Scientist: The starting design is a 64-residue minibinder against a RelE/ParE family toxin from a type II toxin-antitoxin system of Acetomicrobium.

The target sequence, which may be one domain of the protein, is: MLIYVLIYEDVFSVYALEKDDGSCDIAELLDISYSKNKEDGNLRAAMVRRIQGLAKGNLPISNVHHSIDKDIWQISSGKYRLLYFYDAGRRIICTHYFVKEKDKTPRKEINKAQKHRDDYFKAKKENTIRFKD

The starting binder is: QNFVRSMLLMLELDEAKTKEEREKLLDQKIEEYKKKGISLGGMSEEEFKKMFLEAIEGALEYPQ

Predicted structure:
């Protein structure tokens, strides 16, 4: 059973994976109350604004928003990198975020996102996904 | 869920056009939270307002 939490909904519905302990890493990223300092709060808030733009279909391709490998997409906010892919029904499925160390996204993060995508579609085919709204 | 409330507040602040509007919105939200018994997460009202105002004002410097 995979559980996806609704993050934000407009033209597209943005979802993120809920972990077994009920927490959601993407939701924590987007919550400025987790900010360590003023700059961190700014980066989290910028990501919130970009998620909204993405859900509205209004986030353009740019240095901070583009495909990184086939159907895996990346949104950046300073050190933060959020990876996602599209599904049918206007769903945007966030896989995870990470803190960058280099300009290019490490292969291991791309591989992790691809595995999440594969697990997602397998669970969808087996009808073992719950979408929480 | 706490993140939903926080994220929606950020988006309301983003839609406001002036700092004065944002400050009024935050005052209203704090009053609403007090009436509903919602915690400010251990922050004072001033700390809560400062955190949200600083976050949105800085985020506006990042183009979408």
């Amino acid at each position: 059973m995979l559980i996806y939490v609704l993050i934000y909904e407009d033209v597209f519905s943005v979802y993120a994976l809920e972990k077994d302990d009920g927490s959601c890493d993407i939701a924590e990223l987007l919550d400025i109350s987790y900010s360590k300092n003023k700059e961190d709060g700014n980066l989290r808030a910028a990501m919130v604004r970009r998620i909204q733009g993405l859900a509205k279909g209004n986030l353009p391709i740019s240095n901070v928003h583009h495909s990184i490998d086939k159907d895996i997409w990346q949104i950046s906010s300073g050190k933060y990198r959020l990876l996602y892919f599209y599904d049918a029904g206007r769903r945007i499925i966030c896989t995870h975020y990470f803190v960058k160390e280099k300009d290019k996204t490490p292969r291991k993060e791309i591989n992790k996102a691809q595995k999440h995508r594969d697990d997602y579609f397998k669970a969808k085919k087996e009808n073992t996904i719950r979408f929480k709204d | 869920q706490n993140f939903v409330r926080s994220m929606l507040l950020m988006l309301e602040l983003d839609e406001a056009k002036t700092k004065e509007e944002r400050e009024k919105l935050l005052d209203q939200k704090i009053e609403e939270y007090k009436k509903k018994g919602i915690s400010l997460g251990g922050m004072s009202e001033e700390e809560f307002k400062k955190m949200f105002l600083e976050a949105i004002e800085g985020a506006l410097e990042y183009p979408q």

How does it sit?

Colleague: All structures and binding outcomes here are computational predictions, not laboratory measurements. On the binder's first helix, Phe3, Met7, Met10 and Leu11 cover a largely hydrophobic target surface including Ile7, Tyr8, Ile32 and Val48, while binder Asp14 pairs with target Arg49. The third helix lies over target Ile32, Ala45 and Ala46, and the tail reaches target Arg49 and Arg50. Each step mutates the binder and is compared with the baseline, the best design so far.

Scientist: What happens with aspartate 14 to glutamate?

Colleague: The calculation disfavors it. Aspartate forms a salt bridge with target Arg49. Glutamate has the same charge and is one carbon longer, but the variant cannot be placed reliably, so the cause is unclear.

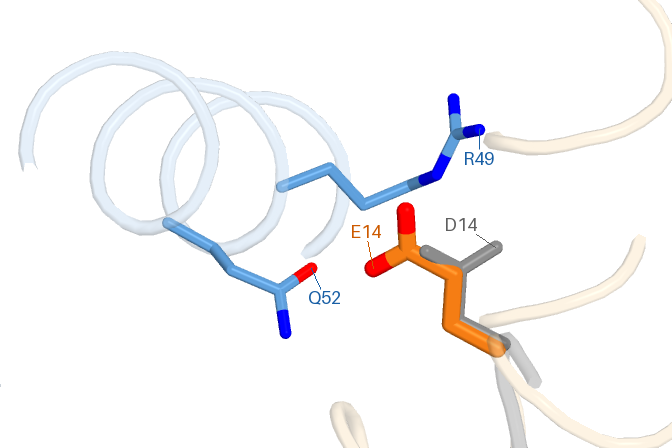
Aspartate 14 to glutamate, overlaid on the earlier pose near target Arg49 and Gln52, with the old side chain gray, the new one orange and target residues blue. Only one of the repeated predictions is pictured each time, with dashes for its possible hydrogen bonds; the description keeps to bonds found in a majority of the models.

Scientist: And isoleucine 56 to valine, in the third helix?

Colleague: The calculation is indifferent, so isoleucine stays. It only grazes target Arg49, and valine makes no lasting contact, so there is probably little to lose.

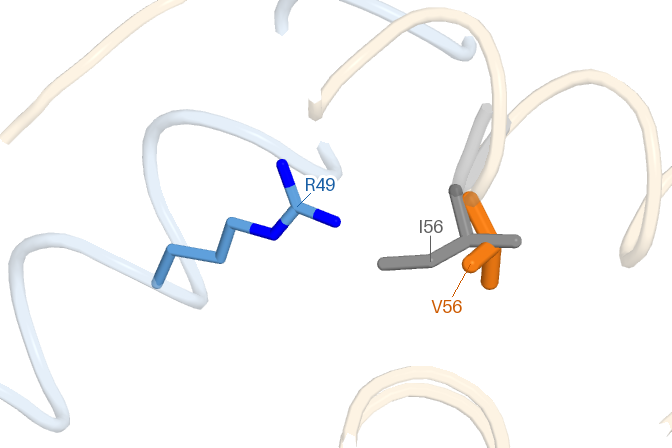
Isoleucine 56 to valine, with target Arg49.

Scientist: In the tail, proline 63 to aspartate?

Colleague: That is disfavored. Proline's backbone hydrogen bond to target Arg50 gives way to salt bridges with Arg49 and Arg50, but binder Met10, Ala55 and Tyr62 lose hydrophobic contacts. Proline's rigidity may matter more than the added charge pairing.

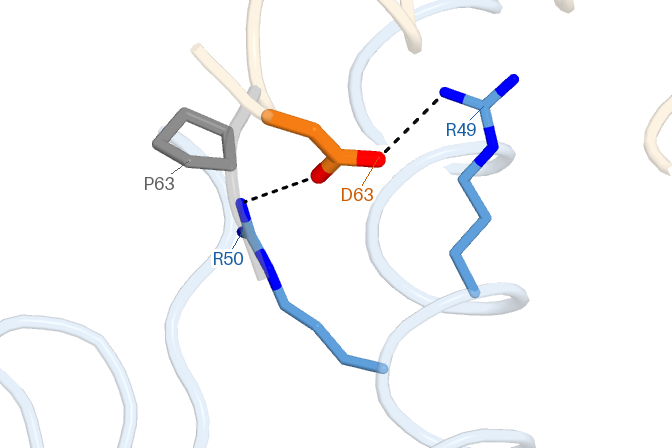
Proline 63 to aspartate, with target Arg49 and Arg50.

Scientist: How about methionine 7 to phenylalanine?

Colleague: The calculation favors it, and it enters the baseline. Methionine touches target Ile7, Tyr8 and Val48. Phenylalanine keeps Tyr8 and Val48 and reaches Leu30 and Ile51, suggesting that the rigid ring fills this hydrophobic pocket better.

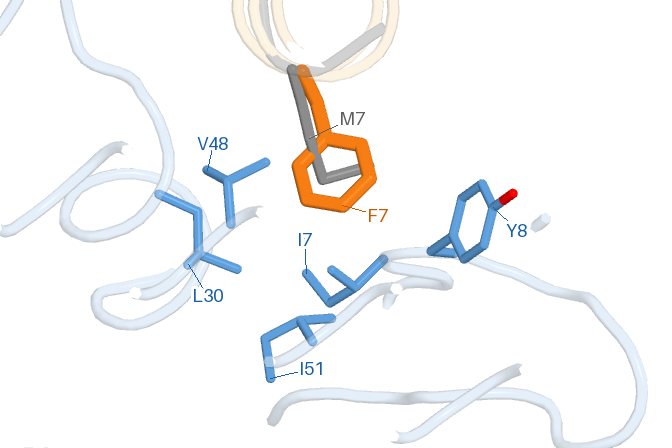
Methionine 7 to phenylalanine, with target Tyr8, Leu30, Val48 and Ile51.

Scientist: At the C-terminus, glutamine 64 to leucine?

Colleague: This is favored and carried forward. Glutamine's hydrogen bond to the backbone of target Arg49 goes, and leucine rests against Arg49 and Arg50. Arginine has a nonpolar stalk below its charged tip, which plausibly suits leucine.

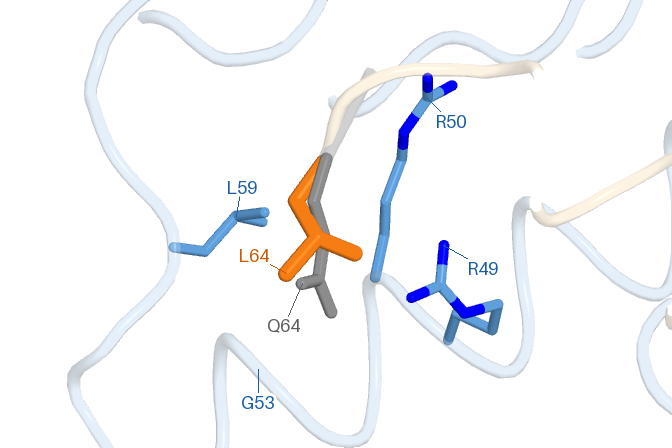
Glutamine 64 to leucine, with target Arg49 and Arg50.

Scientist: What about phenylalanine 3 to serine together with alanine 55 to threonine?

Colleague: The pair is strongly disfavored. In the baseline, Phe3 covers target Ile7, Ala27 and Leu30, and Ala55 sits against target Gly41. The variant has no dependable pose. Losing the ring or crowding the glycine could each be responsible.

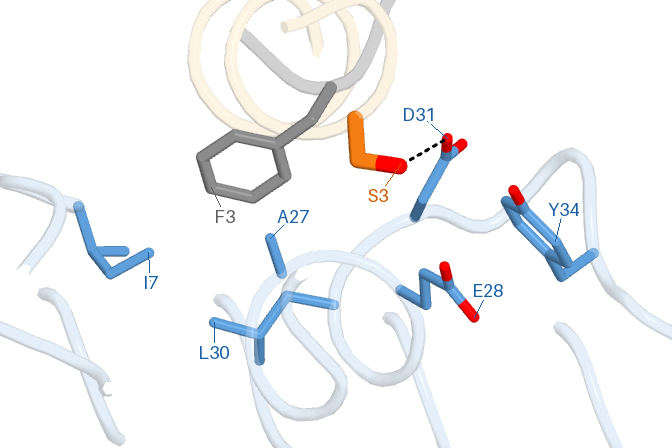
Phenylalanine 3 to serine, with target Ile7, Ala27 and Leu30.

Scientist: And alanine 55 to leucine alone?

Colleague: The calculation strongly disfavors it, again without a trustworthy pose. Alanine's methyl group lies against target Gly41, so the helices probably approach too closely for leucine.

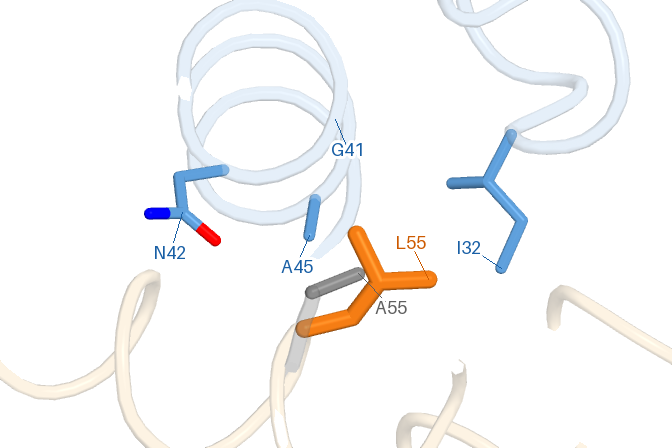
Alanine 55 to leucine, with target Ile32, Gly41 and Ala45.

Scientist: How does aspartate 14 to glutamate fare on the present baseline?

Colleague: It is disfavored here too. This time glutamate keeps the salt bridge to target Arg49, and binder Ala59 and Tyr62 even gain backbone hydrogen bonds to it. The contacts don't explain the outcome.

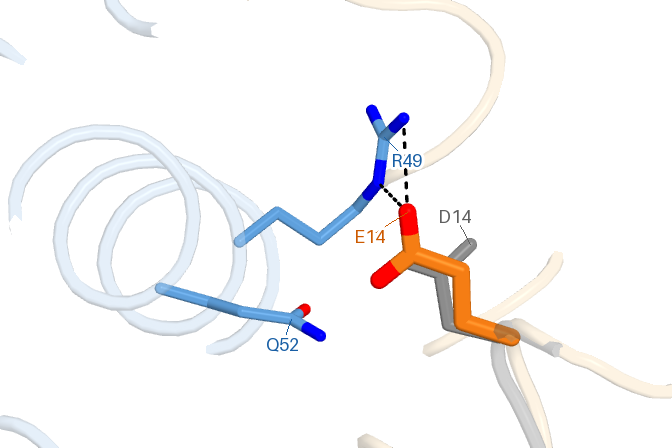
Aspartate 14 to glutamate, with target Arg49 and Gln52.

Scientist: Phenylalanine 7 to isoleucine, with leucine 11 to methionine?

Colleague: They are neither favored nor disfavored, and the baseline stands. The smaller isoleucine keeps target Ile7 and Leu30 but loses Tyr8, Val48 and Ile51. Methionine retains leucine's contacts with target Tyr8 and Gln52 and adds Val48, so the mutations may offset each other.

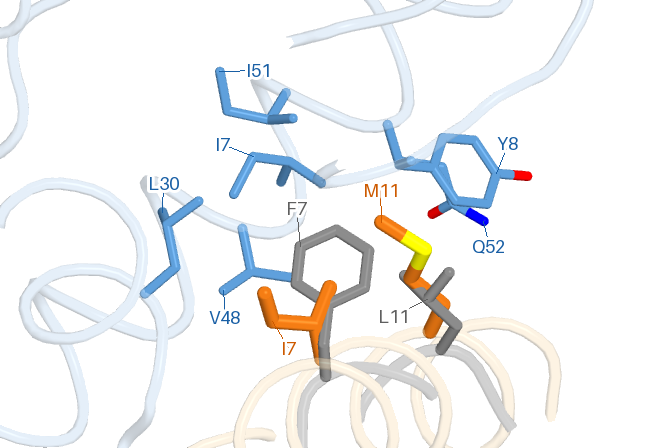
Phenylalanine 7 to isoleucine and leucine 11 to methionine, with target Ile7, Tyr8, Leu30 and Val48.

Scientist: What does alanine 59 to methionine do?

Colleague: It comes out disfavored. Methionine keeps alanine's contacts with target Ala45 and Ala46 and adds Arg49. The extra contact doesn't explain that, though a long side chain may fit awkwardly against such a flat patch.

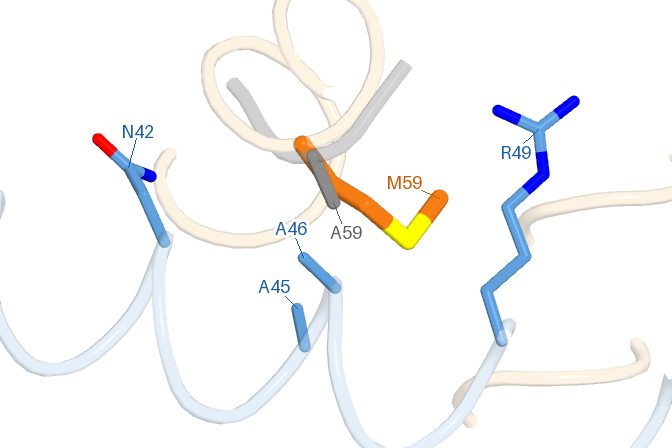
Alanine 59 to methionine, with target Ala45, Ala46 and Arg49.

Scientist: Asparagine 2 to serine, with phenylalanine 3 to tryptophan?

Colleague: The calculation strongly favors the pair, and both join the baseline. Asparagine only brushes target Asp31, whereas serine hydrogen-bonds to Asp31 and Ser33. Tryptophan keeps target Ile7 and Ala27, trades Leu30 for Val5 and Asp31, and hydrogen-bonds to Asp31 through its backbone. A broader ring and polar anchoring could both help, and their shares can't be separated.

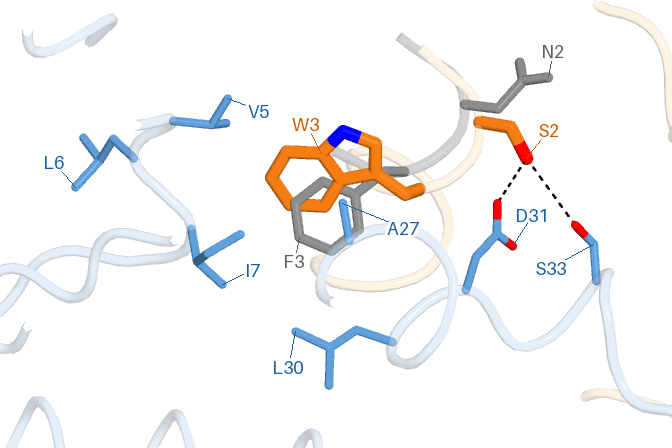
Asparagine 2 to serine and phenylalanine 3 to tryptophan, with target Val5, Ile7, Asp31 and Ser33.

Scientist: Serine 6 to leucine, with phenylalanine 7 to methionine?

Colleague: Together they are heavily disfavored. Serine touches target Asp31 and hydrogen-bonds to the Ile32 backbone, while leucine finds no stable partner. Methionine keeps target Val48 but shifts toward Ile32 and Ala45, leaving the rest of the ring's pocket. Binder Ser2 and Trp3 also lose their hydrogen bonds. Methionine ranked below phenylalanine earlier, but either mutation may contribute.

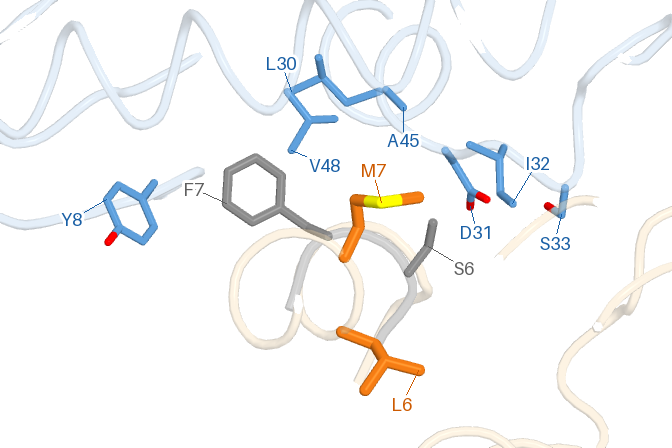
Serine 6 to leucine and phenylalanine 7 to methionine, with target Asp31, Ile32, Ala45 and Val48.

Scientist: And aspartate 14 to tyrosine?

Colleague: The calculation disfavors that by a wide margin. Tyrosine still touches target Arg49 and hydrogen-bonds to the Ala45 backbone, but a neutral ring cannot keep the salt bridge. The hydrogen bonds from binder Ser2 and Trp3 vanish too, so its bulk may displace the helix.

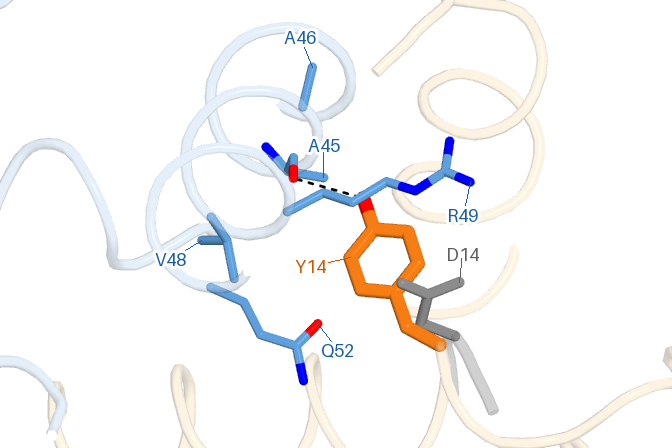
Aspartate 14 to tyrosine, with target Ala45 and Arg49.

Scientist: What about phenylalanine 7 to tryptophan?

Colleague: It is disfavored. Tryptophan gains target Ala27 and a hydrogen bond to the target's Ile7 backbone, but loses Tyr8 and Ile51. Binder Ser2 leaves target Asp31 and Ser33 for Gly22. The larger ring seems to push the helix out of position.

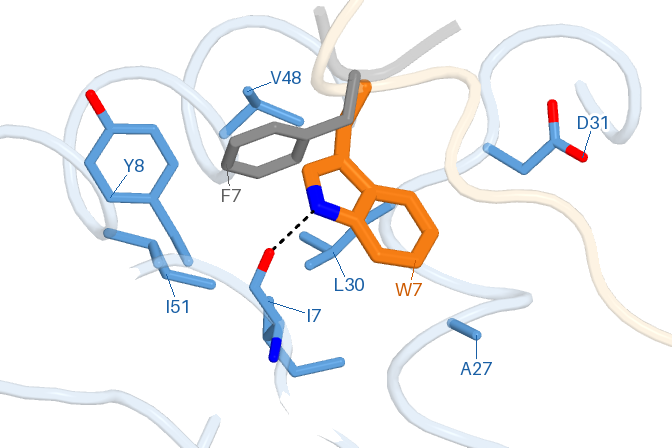
Phenylalanine 7 to tryptophan, with target Ile7, Tyr8, Ala27 and Ile51.

Scientist: Leucine 11 to glutamate?

Colleague: This mutation is strongly disfavored. Leucine lies against target Tyr8 and Gln52. Glutamate instead hydrogen-bonds to Tyr8 and forms a salt bridge with target Lys56. Those bonds probably don't repay the lost nonpolar cover and the cost of stripping water from a charge.

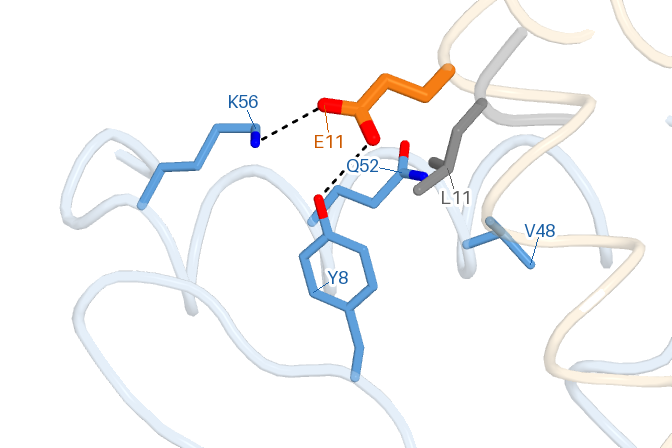
Leucine 11 to glutamate, with target Tyr8, Gln52 and Lys56.

Scientist: Leucine 60 to valine, with leucine 64 to methionine?

Colleague: The calculation strongly disfavors this combination. Valine touches target Arg49 as leucine does, while methionine keeps target Arg49 and Leu59 but loses Arg50. Valine also suits helices less well, but these modest contact changes don't account for so large a drop or single out either mutation.

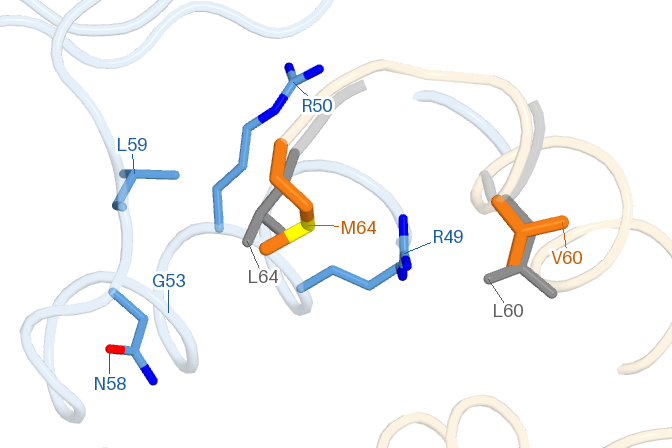
Leucine 60 to valine and leucine 64 to methionine, with target Arg49, Arg50 and Leu59.

Scientist: And isoleucine 56 to alanine?

Colleague: It makes no appreciable difference to the calculation, so isoleucine remains. Like valine, alanine loses the faint contact with target Arg49, suggesting that this position contributes little to predicted binding.

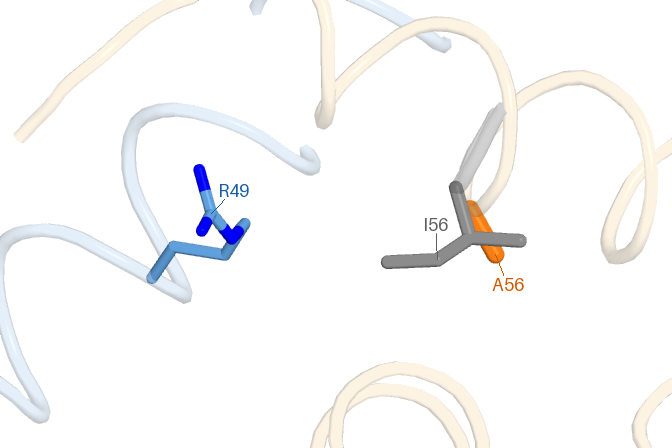
Isoleucine 56 to alanine, with target Arg49.

Scientist: Which design is best overall?

Colleague: The one combining asparagine 2 to serine, phenylalanine 3 to tryptophan, methionine 7 to phenylalanine and glutamine 64 to leucine. The calculation strongly favors it over the start, and its interface is confidently predicted.

Its sequence is: QSWVRSFLLMLELDEAKTKEEREKLLDQKIEEYKKKGISLGGMSEEEFKKMFLEAIEGALEYPL

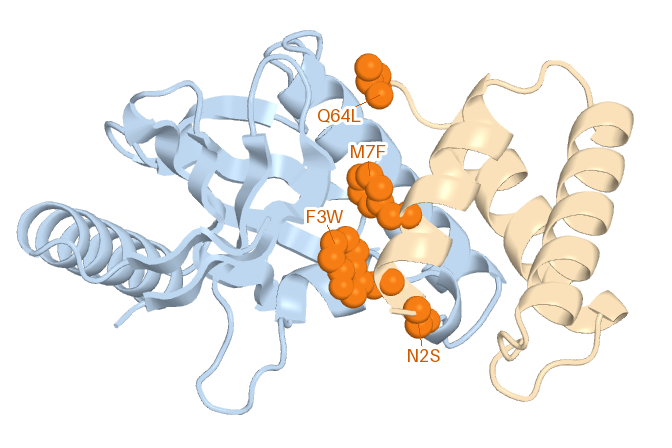
The final complex, with the target pale blue, the binder pale orange and side chains that differ from the start as orange spheres.

Scientist: So what does this target want from a binder?

Colleague: The predictions favor a first helix with well-fitted hydrophobic side chains. Binder position 7 suits phenylalanine over methionine or tryptophan, although isoleucine holds level when paired with methionine 11. Position 11 does best nonpolar, beside target Tyr8. Serine 2 and tryptophan 3 are favored as a pair around target Asp31, with serine 6 hydrogen-bonding nearby.

Around target Arg49 and Arg50, the predictions favor binder Asp14 for the salt bridge, Pro63 in the tail and Leu64 against the arginines, with Leu60 retained. Binder positions 55 and 59 do best as alanine, while 56 tolerates smaller side chains.

They argue against bulk at binder positions 55 and 59, glutamate or tyrosine at 14, and negative charge at 11 or 63, even where it creates a new salt bridge.